# Editing a minibinder against tRNA-splicing endonuclease

Our target is the tRNA-splicing endonuclease (endA) of Methanosarcina mazei.

Target sequence: MNLLKTQLKGDRVLAGKEAVAELYKTGYFGRPKDDGLELSLVEAAYLQSRGKLDIELEGKLLGFRAFFEQASLRQQNFELKYIVYKDLKERGYYVQPSAADFRVYPRGSHPGKSAAKIFVHVLSERQPLSVKLLQESVASAENVHKQFILAVVDEESDLTFYEIKSASPKGEMPEPFPAVKADATFLEDRVIAWDAEASGALYSRGFYGKMLDPERLQLSLVESLYLFSRGVIVVRDRKGKIFSFDEFVEKASEIEGSFLRKYSAYKALRDSGHVVKTGFKFGTHFRVYRKVESIEKIPHSEYLVNVIPEDYEFRLPVMSGAVRLANSVRKRMLFAVEKGEEVEYLDIGRVKM

Starting binder: SPEVQEEIQKLLKEIQDLAKRAQEMGDPRAARLVQFLARNIKWFLERLLETGDELLLELAKQMIKRLEQRVKQLEQQAEEG

Every structure and binding outcome here is computed; none is measured.

## Trial 1: Asn40Val and Met63Phe

We begin with Asn40Val in the binder's second helix and Met63Phe in its third, and the modelled interface deteriorates sharply. Originally, Asn40 hydrogen-bonds to target Ser229 and Tyr263, while Met63 rests against target Ser244 and Phe245. The edited binder cannot be placed reliably, so we have no new contacts to interpret.

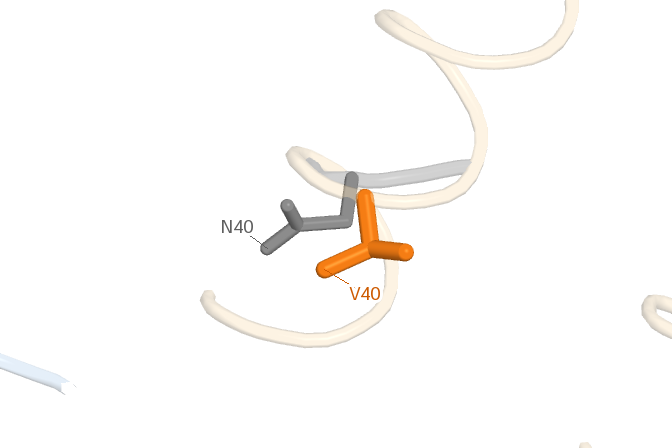
Asn40Val, with the old binder laid onto the new pose; old side chains are gray, new ones orange, and target residues, when near enough to draw, blue. Each close-up shows one of several predicted models, with close polar atoms joined by dashes; a bond that most other predictions lack is treated as absent in the text.

## Trial 2: Asn40Ala, Trp43Leu and Met63Phe

Together, Asn40Ala, Trp43Leu and Met63Phe are strongly disfavored by the calculation. Alanine gives up Asn40's hydrogen bonds. One turn along, Trp43 lies against target Tyr263 and Lys267, whereas leucine only grazes target Ser229 and Lys267. Phe63 reaches target Phe228, but we cannot separate the edits' effects.

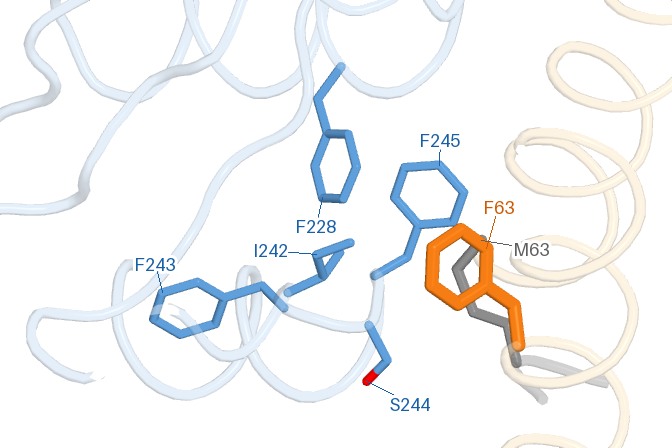
Met63Phe with target Phe228, Ile242, Phe243, Ser244 and Phe245.

## Trial 3: Arg29Met, Asn40Ile and Met63Phe

Combining Arg29Met, Asn40Ile and Met63Phe is predicted to be very harmful. Binder Arg29 has no stable partner to lose, and the new pose is too uncertain to explain anything. Our best so far, the incumbent, remains the starting design.

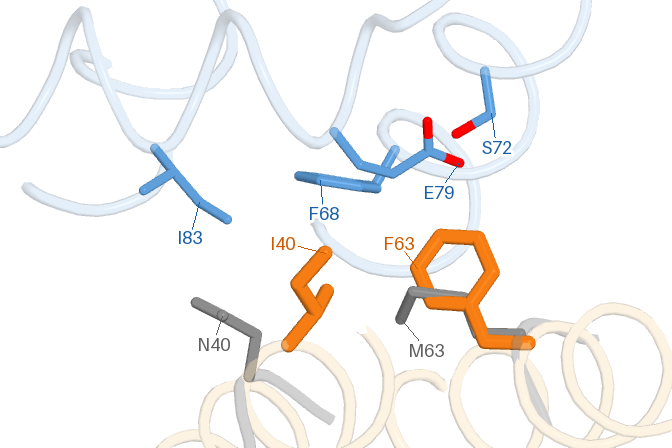
Asn40Ile and Met63Phe, with the old binder overlaid on the new pose, near target Phe68, Ser72, Glu79 and Ile83.

## Trial 4: Gln35Arg

With Gln35Arg, in the second helix, the modelled interface improves. Glutamine makes no lasting contact, while arginine just brushes target Glu341. Elsewhere, binder Arg32 gains packing against target Leu260, and binder Trp43 against target Phe177. A positive charge near Glu341 may help, though so light a touch explains little. We carry Arg35 forward.

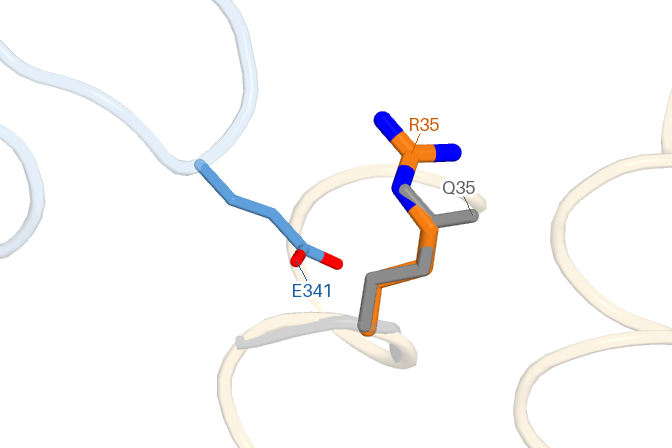
Gln35Arg with target Glu341.

## Trial 5: Met63Phe

On its own, Met63Phe is strongly disfavored. The ring keeps methionine's partners and adds target Phe228 and Ile242. Meanwhile, binder Arg32 leaves target Leu260 and switches its salt bridge from target Glu338 to Glu310. Perhaps, in this version of the binder, fitting the rigid ring disturbs distant contacts. The incumbent stays.

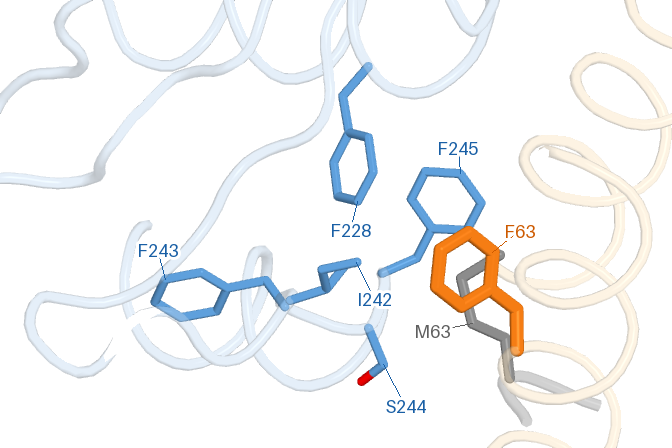
Met63Phe among target Phe228, Ile242, Phe243, Ser244 and Phe245.

## Trial 6: Asn40Ile and Met63Phe

Pair Asn40Ile with Met63Phe, and the modelled interface deteriorates badly. Isoleucine's side chain cannot make asparagine's hydrogen bonds, but without a trustworthy pose we cannot say what replaces them. Neither edit is kept.

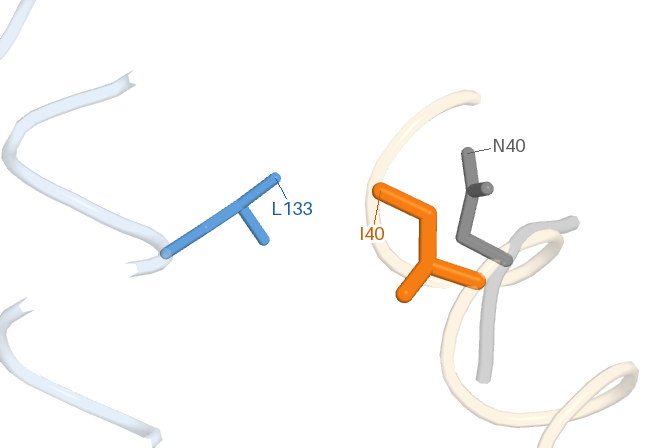
Asn40Ile, with the old binder overlaid on the new pose, near target Leu133.

## Trial 7: Asn40Ile and Trp43Glu

Asn40Ile with Trp43Glu is favored by the calculation. Ile40 trades hydrogen bonds for packing, adding target Leu225 to Ser229 and Phe245. Glu43 replaces tryptophan's broad contact with a salt bridge to target Lys267, although it also approaches the target's negative Asp271.

Plausibly, isoleucine suits the nonpolar patch and glutamate its positive neighbor. Notice that Ile40 fares badly in the trials with Trp43 and Phe63, so the credit here belongs to the pair. Both edits enter the incumbent.

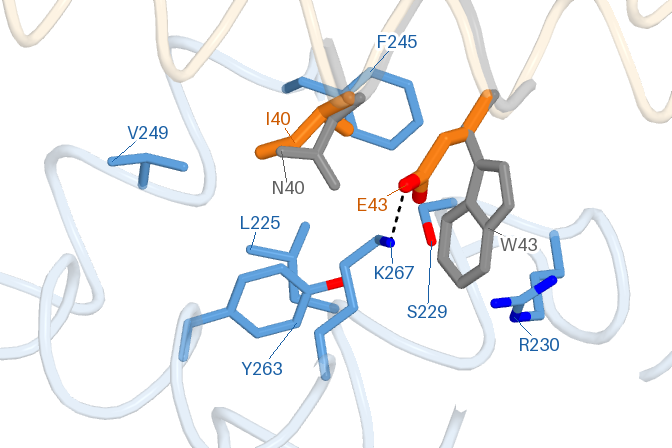
Trp43Glu and Asn40Ile with target residues including Leu225, Ser229, Phe245, Tyr263 and Lys267.

## Trial 8: Gln5Glu and Met63Phe

Gln5Glu plus Met63Phe is predicted to be harmless, with no gain to keep. Binder position 5, in the first helix, stays out of the interface. Phe63 adds contact with target Phe228, while binder Arg39 loses its salt bridge to target Glu341. The large penalty seen earlier is absent, which suggests that the changes at 40 and 43 make the ring tolerable.

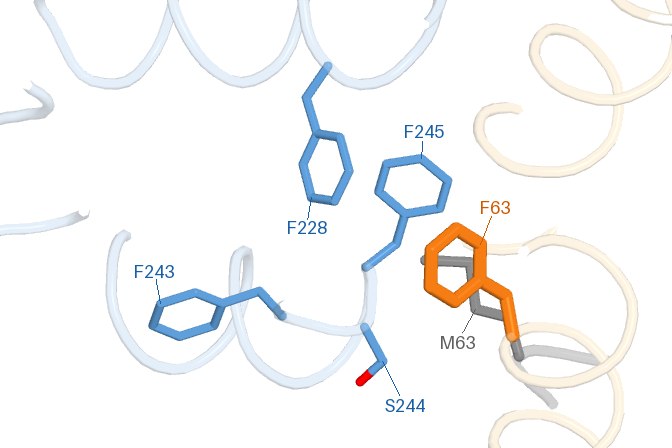
Met63Phe beside target Phe228, Phe243, Ser244 and Phe245.

## Trial 9: Arg39Met, Met63Phe and Gln73Arg

Arg39Met, Met63Phe and Gln73Arg leave the prediction about level. In the second helix, Met39 exchanges the salt bridge with target Glu341 for packing against target Lys267, which loses its own bridge to binder Glu43. Phe63 keeps methionine's partners, and binder position 73 has no regular partner either way. The incumbent stands.

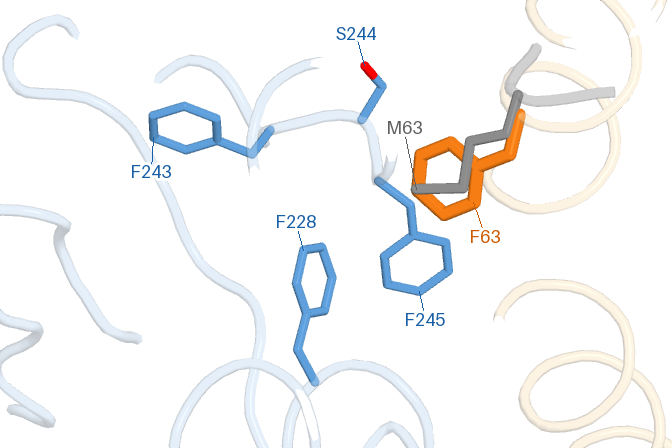
Met63Phe with target Phe228, Phe243, Ser244 and Phe245.

## Trial 10: Arg66His

The calculation disfavors Arg66His, in the third helix. Arginine hydrogen-bonds to target Ser244 and forms salt bridges with target Asp246 and Glu247. Histidine, shorter and mostly neutral, touches and hydrogen-bonds to Asp246 alone. This acidic patch probably prefers a long, positive side chain, and we retain Arg66.

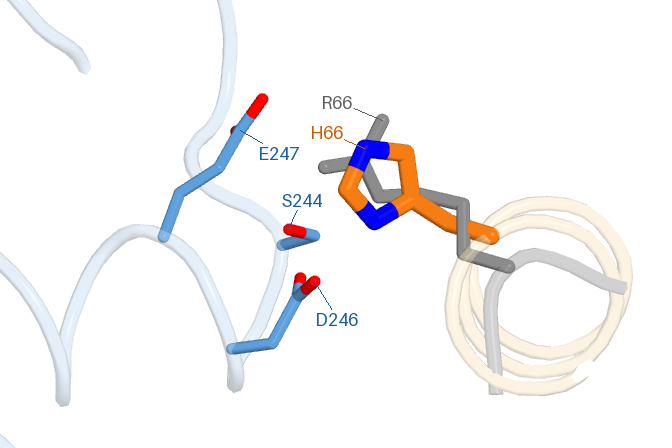
Arg66His with target Ser244, Asp246 and Glu247.

## Trial 11: Leu55Phe

Leu55Phe is predicted to be slightly helpful. Near the start of the third helix, leucine has no consistent target contact, but the larger ring reaches target Ile242. That nonpolar packing may just outweigh the loss of the salt bridge between binder Arg39 and target Glu341. Phe55 joins the incumbent.

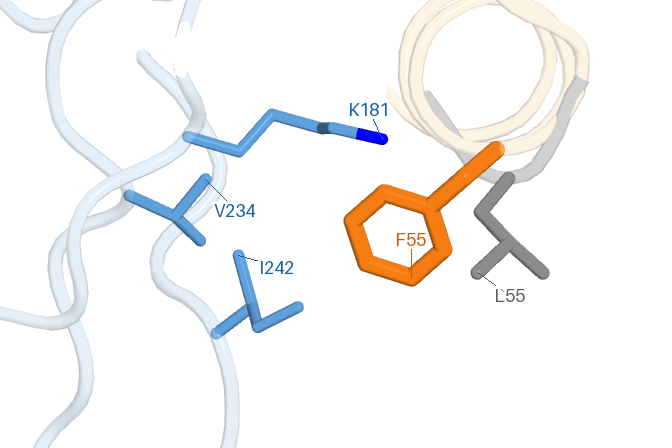
Leu55Phe with target Lys181, Val234 and Ile242.

## Trial 12: Arg39Leu, Glu50Tyr and Met63Phe

With Arg39Leu, Glu50Tyr and Met63Phe, the modelled interface holds steady. Leu39 loses arginine's packing and hydrogen bond with target Glu341, and neither residue at binder position 50 engages the target. Phe63 lacks the contact with target Phe228 that Met63 now makes. Arg39 appears dispensable in this combination, but we keep the incumbent.

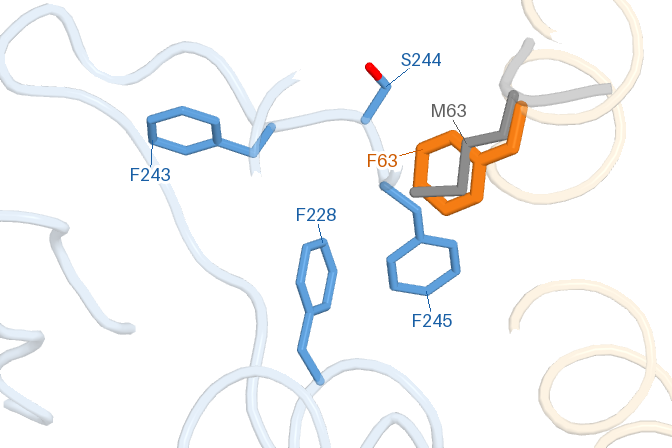
Met63Phe near target Phe228, Phe243, Ser244 and Phe245.

## Trial 13: Arg39Met

Taken alone, Arg39Met is predicted to be harmless. The side chain leaves target Glu341 and settles against target Tyr263 and Lys267, while binder Ile41 loses touch with target Phe245. This looks like an even exchange at a tolerant position, and arginine stays.

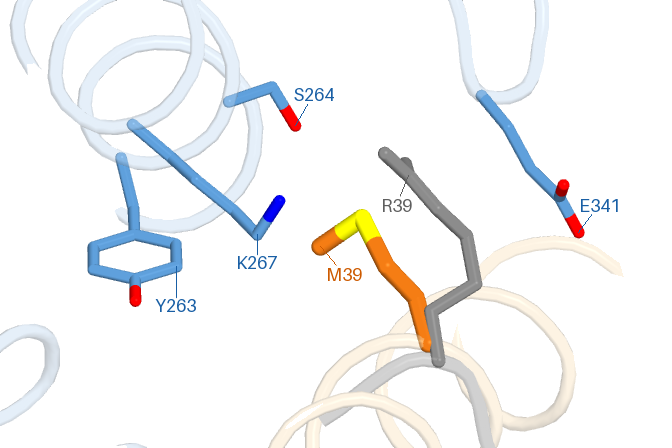
Arg39Met with target Tyr263, Ser264, Lys267 and Glu341.

## Trial 14: Arg39Met, Thr51Tyr and Met63Phe

As a set, Arg39Met, Thr51Tyr and Met63Phe are neither favored nor disfavored. Where Thr51 skims target Ala179, tyrosine leans on it and hydrogen-bonds to the backbone of target Arg230. However, Met39 gives up target Glu341, and Phe63 gives up target Phe228. Gains and losses may cancel, and nothing is carried forward.

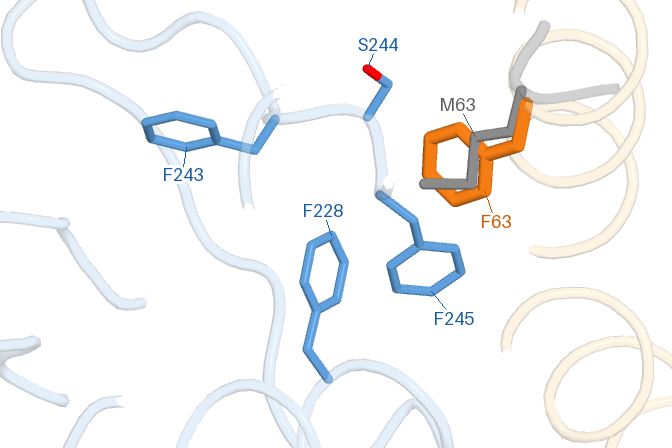
Met63Phe alongside target Phe228, Phe243, Ser244 and Phe245.

## Trial 15: Ile40Met

The calculation is largely indifferent to Ile40Met. Methionine retains isoleucine's contacts with target Leu225 and Phe245 and adds Ser229 and Tyr263, but binder Phe36 and Leu37 both lose target Val249. Either hydrophobic side chain seems adequate in this setting. Ile40 remains.

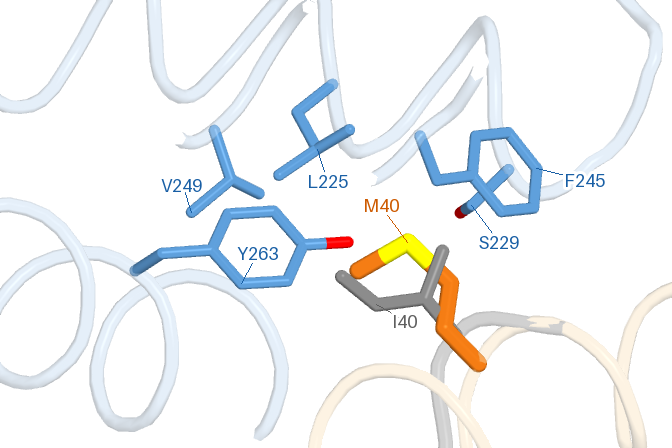
Ile40Met with target Leu225, Ser229, Phe245, Val249 and Tyr263.

## Trial 16: Met63Phe and Gln73Arg

With Met63Phe and Gln73Arg, the modelled interface improves slightly. Phe63 keeps target Ser244 and Phe245 but drops Phe228, and Arg73, like glutamine, finds no stable partner, so the contacts do not explain the gain. Longer-range attraction to the target's acidic patch is conceivable, but neither edit is isolated here. Both are kept.

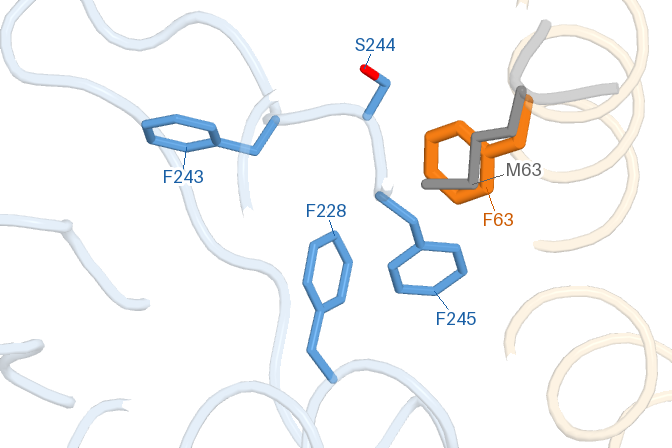
Met63Phe with target Phe228, Phe243, Ser244 and Phe245.

## Trial 17: Asp53Gln

Asp53Gln, in the loop between the binder's second and third helices, is predicted to be harmful. Aspartate forms a salt bridge with target Lys181; neutral glutamine instead hydrogen-bonds to the backbone of target Ala179. Binder Phe55 also loses target Ile242, so the charge pair may hold this whole corner in place. We retain Asp53.

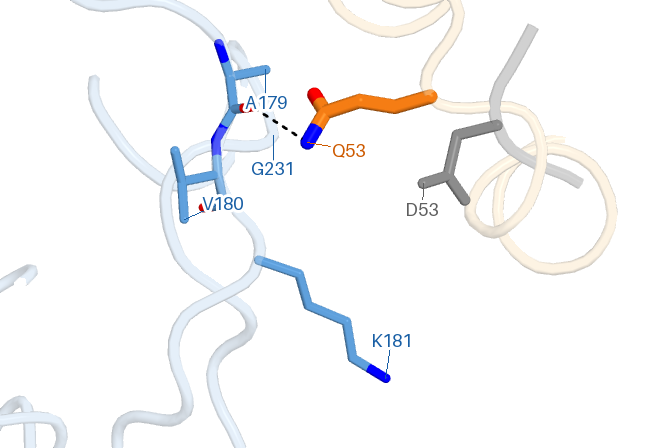
Asp53Gln with target Ala179, Val180, Lys181 and Gly231.

## Gln35Arg, Asn40Ile, Trp43Glu, Leu55Phe, Met63Phe and Gln73Arg together

The overall best is the incumbent from trial 16, which carries these six edits and is strongly favored over the start by the calculation.

Final binder: SPEVQEEIQKLLKEIQDLAKRAQEMGDPRAARLVRFLARIIKEFLERLLETGDEFLLELAKQFIKRLEQRVKRLEQQAEEG

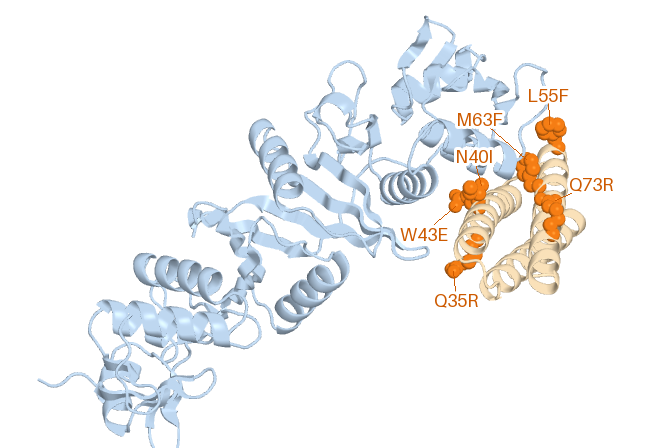
The final complex, with the target pale blue, the binder pale orange, and side chains that differ from the start as orange spheres.

So what does this target want? The predictions favor a nonpolar center: binder Phe36, Leu37, Ile40, Ile41 and Phe44 cover the surface around target Leu225, Phe245 and Val249. Of these, only position 40 is varied, and isoleucine or methionine serves there alongside Glu43, which ends up paired with target Arg230 and Lys267. An aromatic ring at binder position 55 adds a little, apparently by reaching target Ile242.

Around that center, the predictions favor complementary charges. Binder Arg66 and Arg70 meet the patch of target Asp246, Glu247 and Glu250, and binder Asp53 meets target Lys181. Binder Arg32 and Arg35 face target Glu338 and Glu341, while binder position 39 is forgiving.

The calculations argue against giving up the salt bridges at binder positions 53 and 66, and against Phe63 without Ile40 and Glu43 in place. That ring touches more of the target in a strongly disfavored design than in our best one, so avoid judging a side chain by its own contacts alone.